Substitutions in a nanobody against phosphopantetheine adenylyltransferase

A glutamate stands on a helix of the target, its charged tip right beside a nonpolar patch of leucines and methionine. The target is phosphopantetheine adenylyltransferase from Chlamydiota, an enzyme of coenzyme A biosynthesis, and the binder is a nanobody. All structures and outcomes here are computed predictions, untested by experiment.

Target sequence: MTRIGLFAGTFDPPSLGHLDVIKRAKIFCNRLIIAVAVGHPGRKSSSLFSIEERKEMLLLATRAVAHVEIESFDGLVVDFAKKKGASFLVRGLRAFSDFESESQMALANRRLSGIETLFLMATEPHTQISSTLIREIAHFGGSLKEFVPQEIEPLIRRKITRAS

Starting nanobody: EVQLLESGGGEVQPGGSLRLSCAASGFTLSKGWSHWYRQAPGKQREWVSTILRDDDAFYASSVKGRFTISRDNAKNTLYLQMSSLRAEDTAVYYCAKSGKRKNKSTSRIYWGQGTLVTVKP

Folding the sequences together gives this model.
Amino acid sequence: MTRIGLFAGTFDPPSLGHLDVIKRAKIFCNRLIIAVAVGHPGRKSSSLFSIEERKEMLLLATRAVAHVEIESFDGLVVDFAKKKGASFLVRGLRAFSDFESESQMALANRRLSGIETLFLMATEPHTQISSTLIREIAHFGGSLKEFVPQEIEPLIRRKITRAS
Amino acid sequence: EVQLLESGGGEVQPGGSLRLSCAASGFTLSKGWSHWYRQAPGKQREWVSTILRDDDAFYASSVKGRFTISRDNAKNTLYLQMSSLRAEDTAVYYCAKSGKRKNKSTSRIYWGQGTLVTVKP
């Protein structure tokens, strides 16, 4: 029986924390869809990378992980998950600060669709990785070696430098 | 049908130079990001360089200043100019291109078969 997992997020930028979740999610599924959220019209759009750039960076980061597909989606994650035949959603939990909102979303998604959410706790090296931390380290010229895949580090630095 | 074909590999002395080529067919290299990777015997495939749509170029720290990625859009060909080669540059070099499947939003990386570069000790 083929099980399809769906890992949705903003991935702006992708991080080693995301990659860790992707690799470990493969324990529970034969195929994993990484779904990049397009976002909502009229919402605060402080994104660092375009949707296409995020998909390109995810392709680079996951090149060695078999049976991973990368797509973008607009609208409710559960509608997209149904369209793709996903058996469950995947979410990473980095720290305590996101637990309540992530659990509330998981319960809402189950109510809307019957699709369960698998939470994967960040491993110790990745518990403090966030897009905010990555952007701050890059802004001040710090090493991103422990936070992002090597292939995307210089792109992050270039993007931050051009934005300032 | 999508195809990437690397050429230009060979044996070279330390300090020498080589130019690798990657001819693409079935898609347009200028419409996305193109990459070079390498894999030394017994090691995992390692990122070397990336060129963006606007020809902005990025390099792994181990090759920066010695390697130059470029693209000829008229020939639909990707290049890697390697200079000041060292023994640790010995590897199979792979051309890679991200692209979308026909009539789908799903993106994939397409790989060439590789070309061997050997830097003598």
């Amino acid at each position: 029986m083929t099980r399809i997992g769906l890992f949705a997020g903003t991935f702006d930028p992708p991080s080693l924390g995301h990659l860790d979740v992707i690799k470990r999610a493969k324990i529970f599924c034969n195929r994993l869809i990484i779904a990049v959220a397009v976002g909502h019209p009229g919402r605060k759009s402080s994104s660092l990378f375009s949707i296409e750039e995020r998909k390109e960076m995810l392709l680079l980061a996951t090149r060695a992980v078999a049976h991973v597909e990368i797509e973008s989606f607009d609208g409710l994650v559960v509608d997209f998950a149904k369209k793709k035949g996903a058996s469950f959603l995947v979410r990473g939990l980095r720290a305590f600060s996101d637990f309540e909102s992530e659990s509330q979303m998981a319960l809402a998604n189950r109510r809307l669709s019957g699709i369960e959410t698998l939470f994967l706790m960040a491993t110790e090296p990745h518990t403090q990785i966030s897009s905010t931390l990555i952007r701050e380290i890059a802004h001040f010229g710090g090493s991103l070696k422990e936070f992002v895949p090597q292939e995307i580090e210089p792109l992050i630095r270039r993007k931050i430098t051009r934005a300032s | 049908e999508v195809q990437l074909l690397e050429s230009g590999g060979g044996e070279v002395q330390p300090g020498g130079s080589l130019r690798l080529s990657c001819a693409a067919s079935g898609f347009t290299l200028s419409k996305g990001w193109s990459h070079w990777y390498r894999q030394a015997p017994g090691k995992q495939r390692e990122w070397v360089s990336t060129i963006l749509r606007d020809d902005d170029a990025f390099y792994a720290s181990s090759v920066k200043g010695r390697f130059t990625i470029s693209r000829d859009n008229a020939k639909n060909t990707l290049y890697l100019q390697m200079s000041s080669l060292r023994a640790e540059d010995t590897a199979v070099y792979y051309c890679a291109k991200s692209g979308k499947r026909k009539n789908k939003s799903t993106s994939r990386i397409y790989w060439g078969q590789g070309t061997l570069v050997t830097v003598k000790p």

Numbering runs sequentially along each chain and follows no antibody scheme. In the starting model, that glutamate, Glu56, meets the binder's Trp33 in CDR1 and Ser98 in CDR3. CDR2 lies along the target helix bearing Leu155 and Arg158, while CDR3 reaches the strand from Glu69 to Glu71. Each variant makes substitutions in the current lead, the best binder so far, which is initially the starting nanobody.

Following p.Trp33Tyr in CDR1 and p.Ile109Val in CDR3, the complex is predicted to be far less stable. Trp33 lies against the target's Glu53, Glu56, Met57, Leu60 and Leu155, and Ile109 against its Leu59. The variant cannot be placed reliably on the target. Both side chains shrink, so lost packing is a reasonable guess, but neither can be blamed alone.

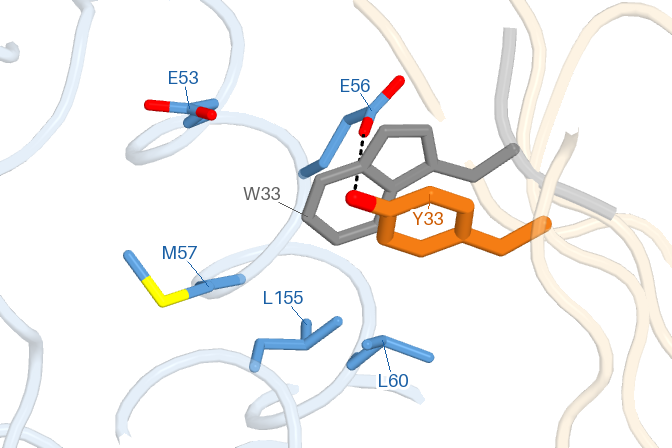
The p.Trp33Tyr site, with the old side chain gray, the new one orange, and target Glu53, Glu56, Met57, Leu60 and Leu155 blue. The close-ups each come from a single predicted structure, whose polar contacts are dashed; the text follows the consensus of the predictions, so the two can differ.

The modelled interface after p.Gly32His in CDR1 and p.Ala57Trp in CDR2 is plausibly as stable as before. Gly32 grazes target Glu56, whereas histidine finds no lasting partner. Ala57's backbone hydrogen bond to target Arg158 gives way to a glancing contact, and binder Thr106 loses its packing on target Glu69 and its hydrogen bond to Glu71. The added bulk appears to buy nothing, and the current lead stays.

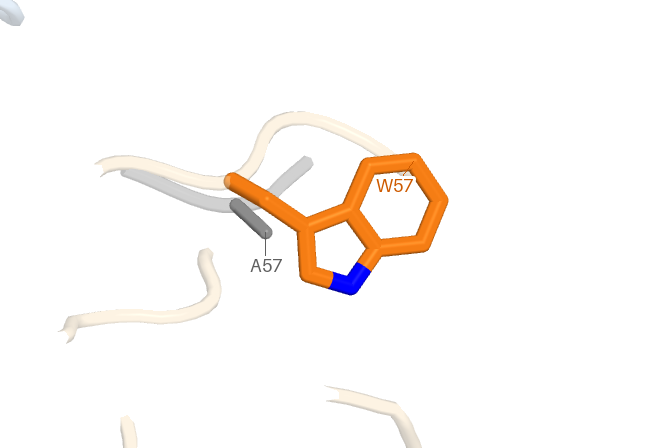
The p.Ala57Trp site, with no target residue near enough to draw.

Together, p.Lys100Thr and p.Ser107Glu in CDR3 leave predicted affinity about the same. Threonine removes a positive charge from beside target Lys55. Glu107 keeps serine's contacts with target Leu59 and Ile70 and adds packing and a salt bridge with Lys55, but it also approaches the target's negative Glu52. Attraction and repulsion may cancel, and the pair is not kept.

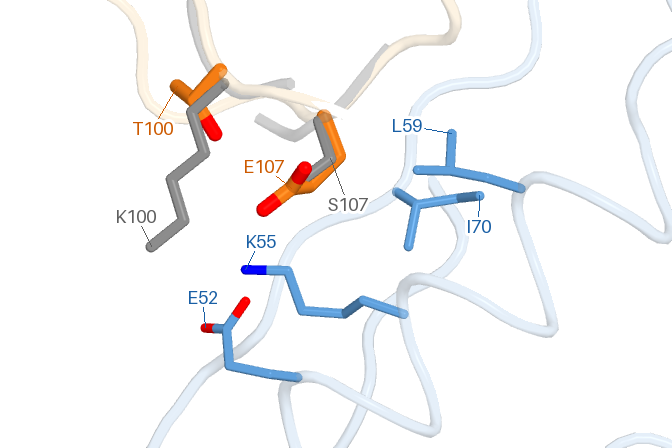
The p.Ser107Glu and p.Lys100Thr sites, with target Glu52, Lys55, Leu59 and Ile70.

If p.Arg108Lys is introduced in CDR3, the computed verdict for binding is essentially no change. Either side chain only brushes target Leu59, and the positive charge is conserved. Binder Thr106 loses its hydrogen bond to target Glu71 at no evident cost. Arginine stays.

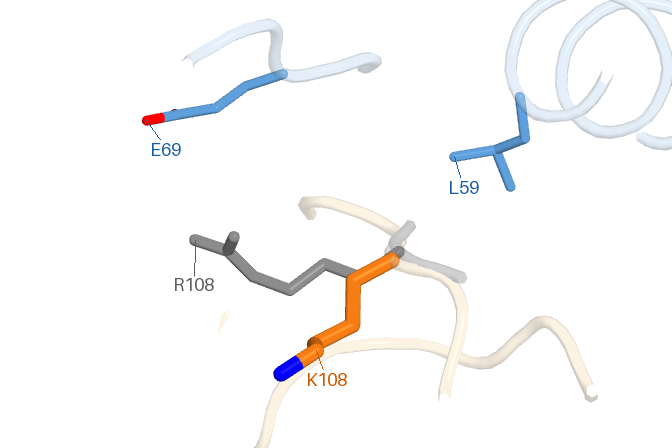
The p.Arg108Lys site, with target Leu59 and Glu69.

With p.Trp33His and p.Ser107Ala, predicted binding comes out far weaker than for the current lead. No dependable pose emerges, so the new contacts are unknown. Alanine could in principle keep Ser107's backbone bond to target Ile70, whereas histidine is smaller and more polar than the tryptophan covering target Met57, Leu60 and Leu155. Position 33 is thus the likelier cause, though it is not tested alone.

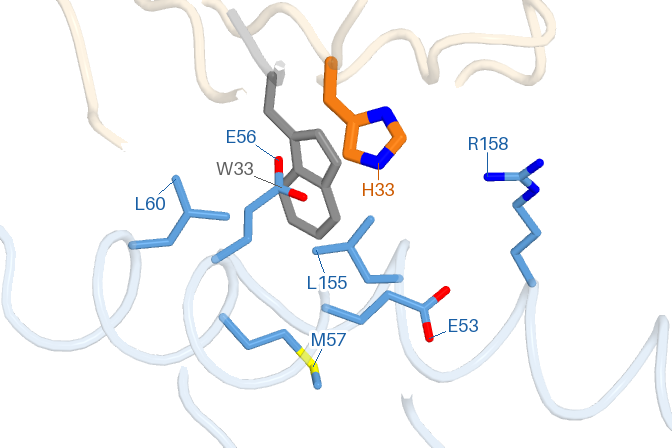
The p.Trp33His site, with target Glu53, Glu56, Met57, Leu60, Leu155 and Arg158.

Placing p.Ser107Tyr in the binder strengthens predicted binding. Serine touches target Leu59 and pairs its backbone with Ile70. Tyrosine lacks that bond in this model but spreads across target Lys55, Glu56 and Leu59, and its ring probably suits the carbon-rich stems of those side chains. Elsewhere, binder Arg53 gains a salt bridge to target Glu52, and binder Lys100 is no longer close to target Lys55. This variant becomes the current lead.

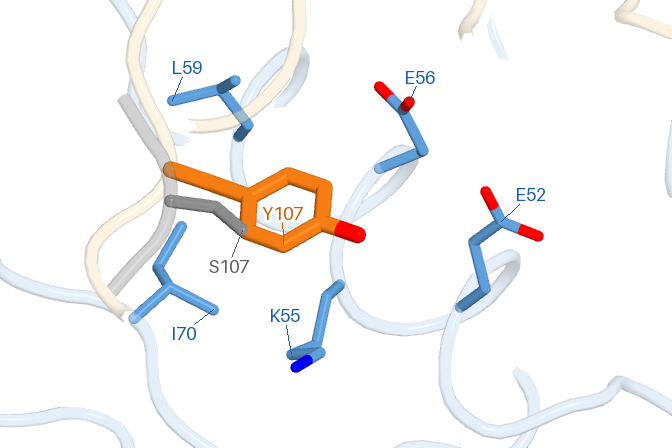
The p.Ser107Tyr site, with target Glu52, Lys55, Glu56, Leu59 and Ile70.

Following p.Thr106Ser and p.Ile109Leu in CDR3, the modelled complex is more stable. Thr106 rests on target Glu69, while the smaller serine rests on Glu71. Leucine keeps isoleucine's contact with target Leu59. Each substitution removes a branch next to the backbone, which may help the loop settle, although their shares cannot be separated. Both are carried forward.

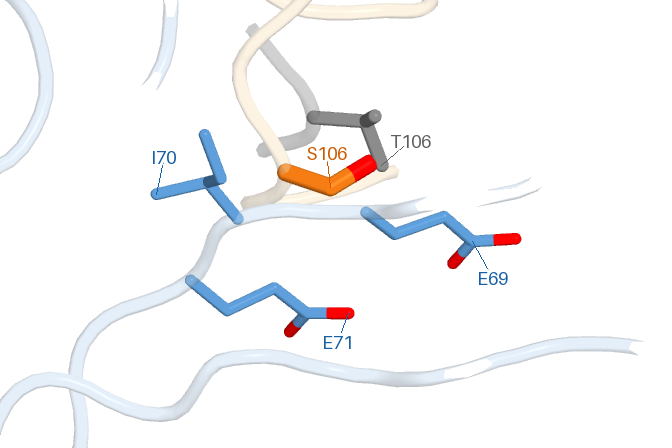
The p.Thr106Ser site, with target Glu69, Ile70 and Glu71.

After p.Ala57Gln and p.Phe58Glu in CDR2, the interface is predicted to be less stable. Glutamine loses alanine's faint contact with target Arg158. Phe58 lies on target Pro154, Leu155 and Arg158, but glutamate keeps only the proline and leucine and forms no salt bridge with the arginine. Binder Leu109 also slips off target Leu59. A charge on a nonpolar surface is a likely penalty, and the pair is dropped.

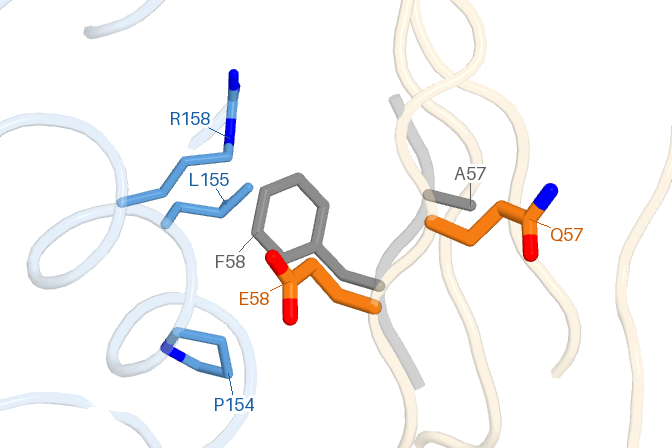
The p.Phe58Glu and p.Ala57Gln sites, with target Pro154, Leu155 and Arg158.

The combination of p.Trp33Leu and p.Ser106Asn severely compromises predicted affinity. In the current lead, Trp33 adds a backbone hydrogen bond with target Glu56 to its broad packing, and Ser106 touches target Glu71. The variant has no trustworthy placement. Three different replacements of Trp33, each with a different companion, now share this result, suggesting that the large indole ring anchors the interface.

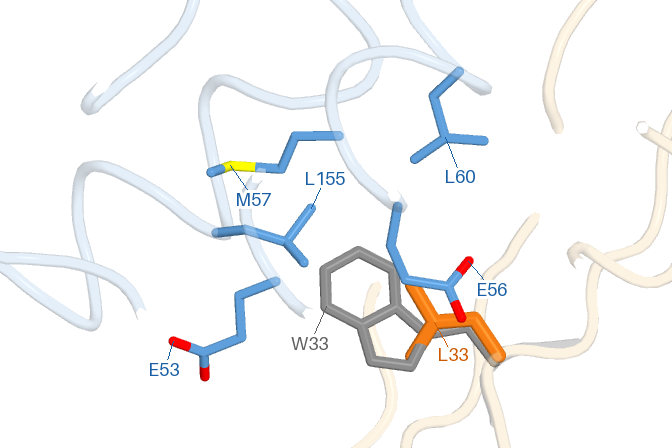
The p.Trp33Leu site, laid onto the earlier design's pose, with target Glu53, Glu56, Met57, Leu60 and Leu155.

If p.Ser98Thr is introduced in CDR3, binding is expected to be impaired. Threonine preserves serine's hydrogen bond to target Glu56 and adds packing against Glu56 and Leu59, but binder Tyr107 loses its own contact with Glu56. The extra methyl group may crowd the tyrosine, so a new contact can come at a neighbor's expense. Serine stays.

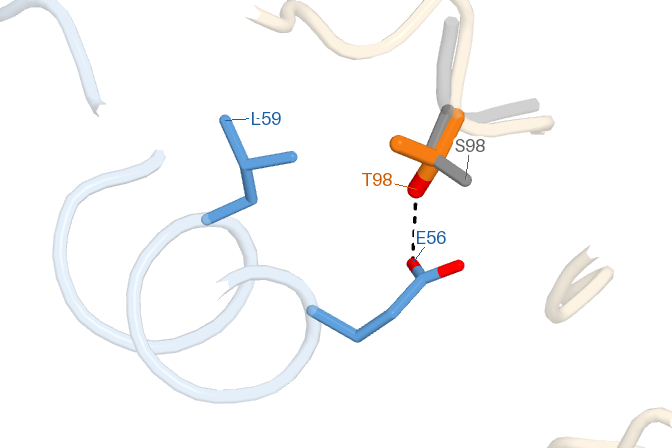
The p.Ser98Thr site, with target Glu56 and Leu59.

With p.Thr50Asp in CDR2 and p.Ser105Thr in CDR3, computed binding comes out far weaker than for the current lead. Position 105 keeps its hydrogen bond to target Glu71, and binder Trp47 gains contact with target Gln150. Thr50 skims target Leu60, while aspartate skims Leu60, Glu151 and Leu155. The contacts do not clearly explain so large a loss, though a carboxylate near leucines and another acid could be costly.

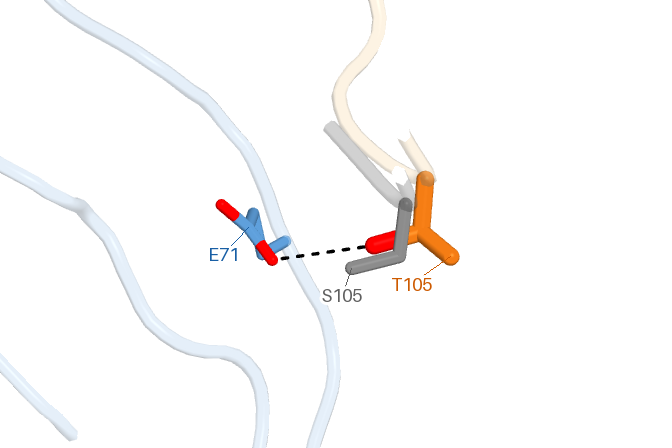
The p.Ser105Thr site, with target Glu71.

In the binder's CDR1, p.Leu29Ile leaves predicted binding much as it is. Neither isomer makes a persistent contact with the target, which probably explains the indifference. Binder Trp47 picks up target Gln150 without apparent benefit, and leucine is retained.

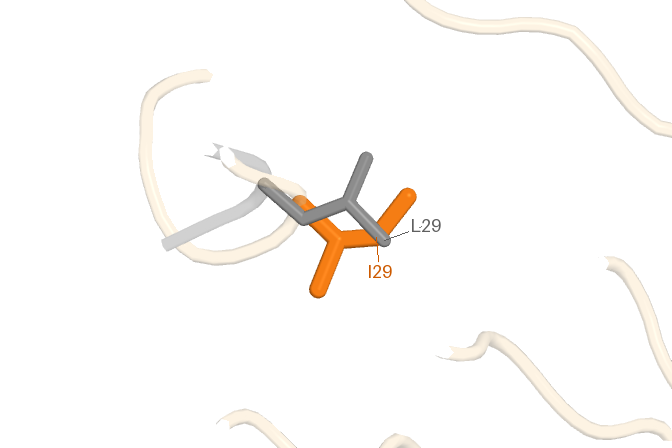
The p.Leu29Ile site, with no target residue within drawing range.

Following p.Arg108Lys, now in a loop carrying Ser106, Tyr107 and Leu109, the modelled complex is about equally stable. Both residues again only graze target Leu59. Binder Ala57 regains its backbone hydrogen bond to target Arg158, but the current lead is unchanged.

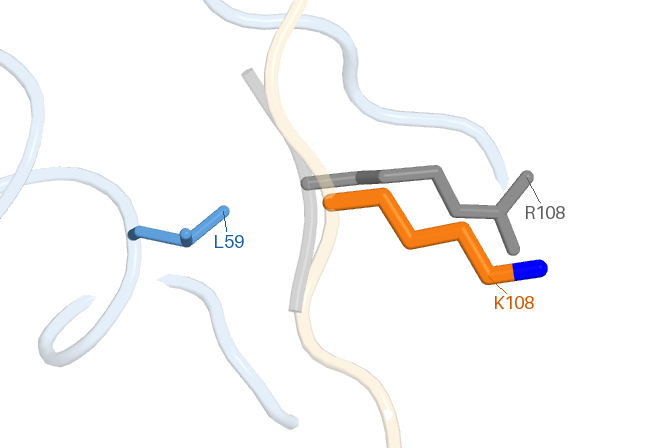
The p.Arg108Lys site, with target Leu59.

The computed interface after p.Lys104Thr in CDR3 is plausibly as stable as before. Neither residue engages the target consistently, so this charge seems to matter little. The binder's framework Tyr37 gains contact with target Leu60 to no clear effect, and the substitution is not kept.

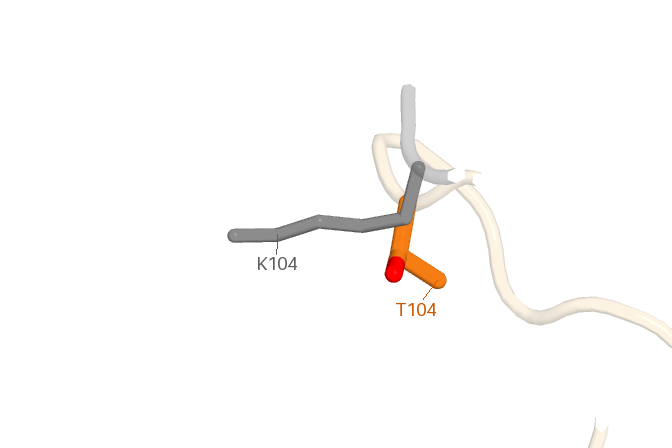
The p.Lys104Thr site, with no target residue close enough to show.

Together, p.Ser98His and p.Tyr107Asp greatly compromise predicted affinity. Histidine keeps the hydrogen bond to target Glu56 and presses on Glu56 and Leu59, as threonine does. Aspartate retains the backbone bond to target Ile70, which Tyr107 also makes in the current lead, but trades the ring's packing for a salt bridge with target Lys55, close to the like-charged Glu52. Crowding at 98 and lost aromatic cover at 107 may both contribute.

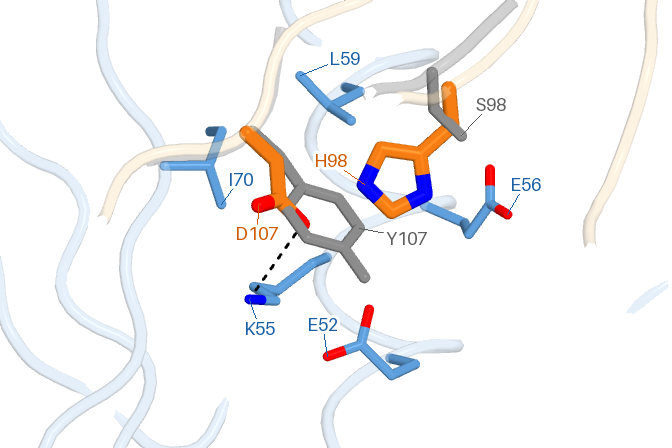
The p.Tyr107Asp and p.Ser98His sites, with target Glu52, Lys55, Glu56, Leu59 and Ile70.

If p.Asp56Glu in CDR2 and p.Leu109Tyr in CDR3 are introduced, the predicted verdict for binding is severe impairment. The binder's new glutamate keeps the salt bridges to target Arg158 and Arg162 and adds packing on Arg158. Tyr109 still covers target Leu59, but binder Tyr107 loses contact with target Glu56. The larger residue at 109 may disturb its neighbor, though these modest shifts do not account for the size of the drop.

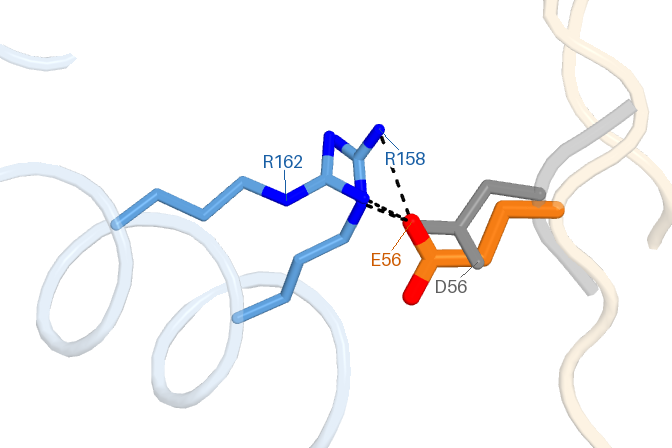
The p.Asp56Glu site, with target Arg158 and Arg162.

With p.Gly32Leu in CDR1 and p.Asp55Gly in CDR2, predicted binding comes out stronger than for the current lead. Leucine settles against target Glu56, which glycine scarcely reaches. Binder position 55 has no regular target contact before or after, but nearby Ala57 recovers its backbone hydrogen bond to target Arg158. The gain could come from the leucine's packing, which histidine does not provide, or from a more pliable CDR2 turn. Both substitutions are kept.

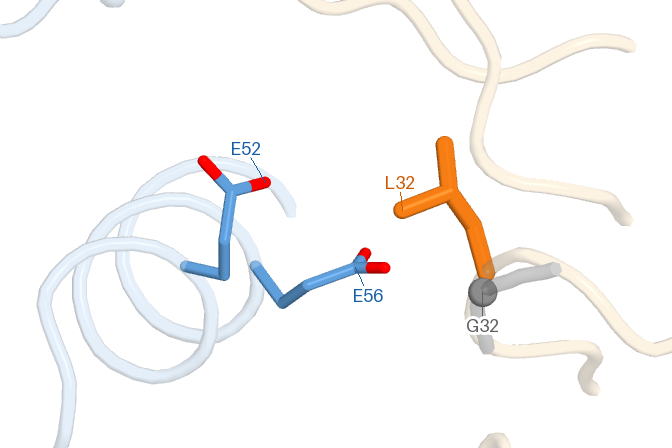
The p.Gly32Leu site, with target Glu52 and Glu56.

In the binder, p.Ala57Thr and p.Gly99Val leave expected binding about as it is. The hydrogen bond from position 57 to target Arg158 survives, presumably because it uses the backbone. Neither glycine nor valine at 99 in CDR3 holds a target contact, and the pair is not adopted.

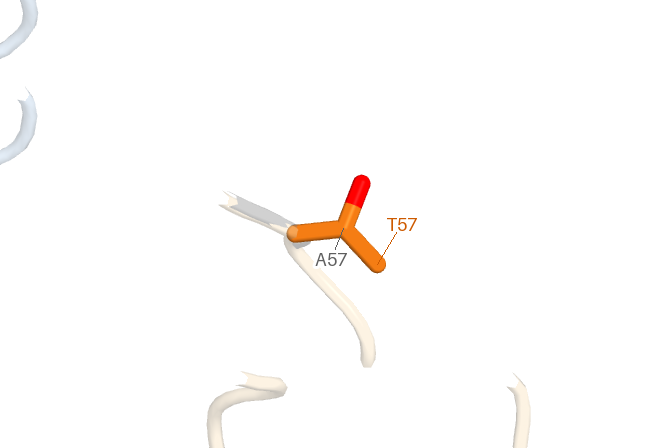
The p.Ala57Thr site, with no target residue near enough to draw.

The best design overall carries p.Gly32Leu, p.Asp55Gly, p.Thr106Ser, p.Ser107Tyr and p.Ile109Leu. Its interface is modelled with confidence, and it is predicted to bind far better than the starting nanobody.

Final nanobody: EVQLLESGGGEVQPGGSLRLSCAASGFTLSKLWSHWYRQAPGKQREWVSTILRDGDAFYASSVKGRFTISRDNAKNTLYLQMSSLRAEDTAVYYCAKSGKRKNKSSYRLYWGQGTLVTVKP

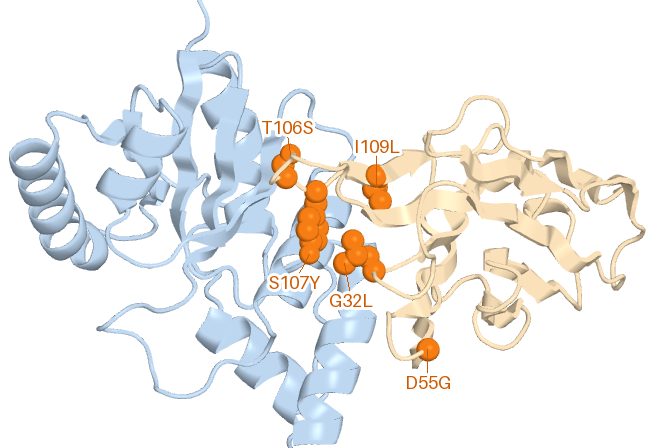
The whole final complex, with the target pale blue, the binder pale orange, and side chains that differ from the start as orange spheres.

Against this target, the predictions favor aromatic side chains laid across the helices. The binder's Trp33 covers the patch around target Met57, Leu60 and Leu155, its Phe58 covers Pro154, Leu155 and Arg158, and its Tyr107 covers Lys55 and Glu56, with a hydrogen bond to Glu52 in the final model. That tyrosine is the only gain traced to a single substitution. Leucines at binder positions 32 and 109 extend the packing onto target Glu56 and Leu59, and are favored alongside Gly55 and Ser106, respectively.

Around this core, the favored design keeps short polar side chains: Ser98 bonded to target Glu56, Ser105 bonded to target Glu71, and Asp56 paired with target Arg158 and Arg162. Binder positions 29, 99, 104 and 108 appear indifferent to the substitutions tried. The predictions argue against shrinking Trp33, enlarging Ser98, or exchanging the rings at 58 and 107 for acids, even when a salt bridge results. More tentatively, they also discourage an acid at 50 and extra bulk at 109.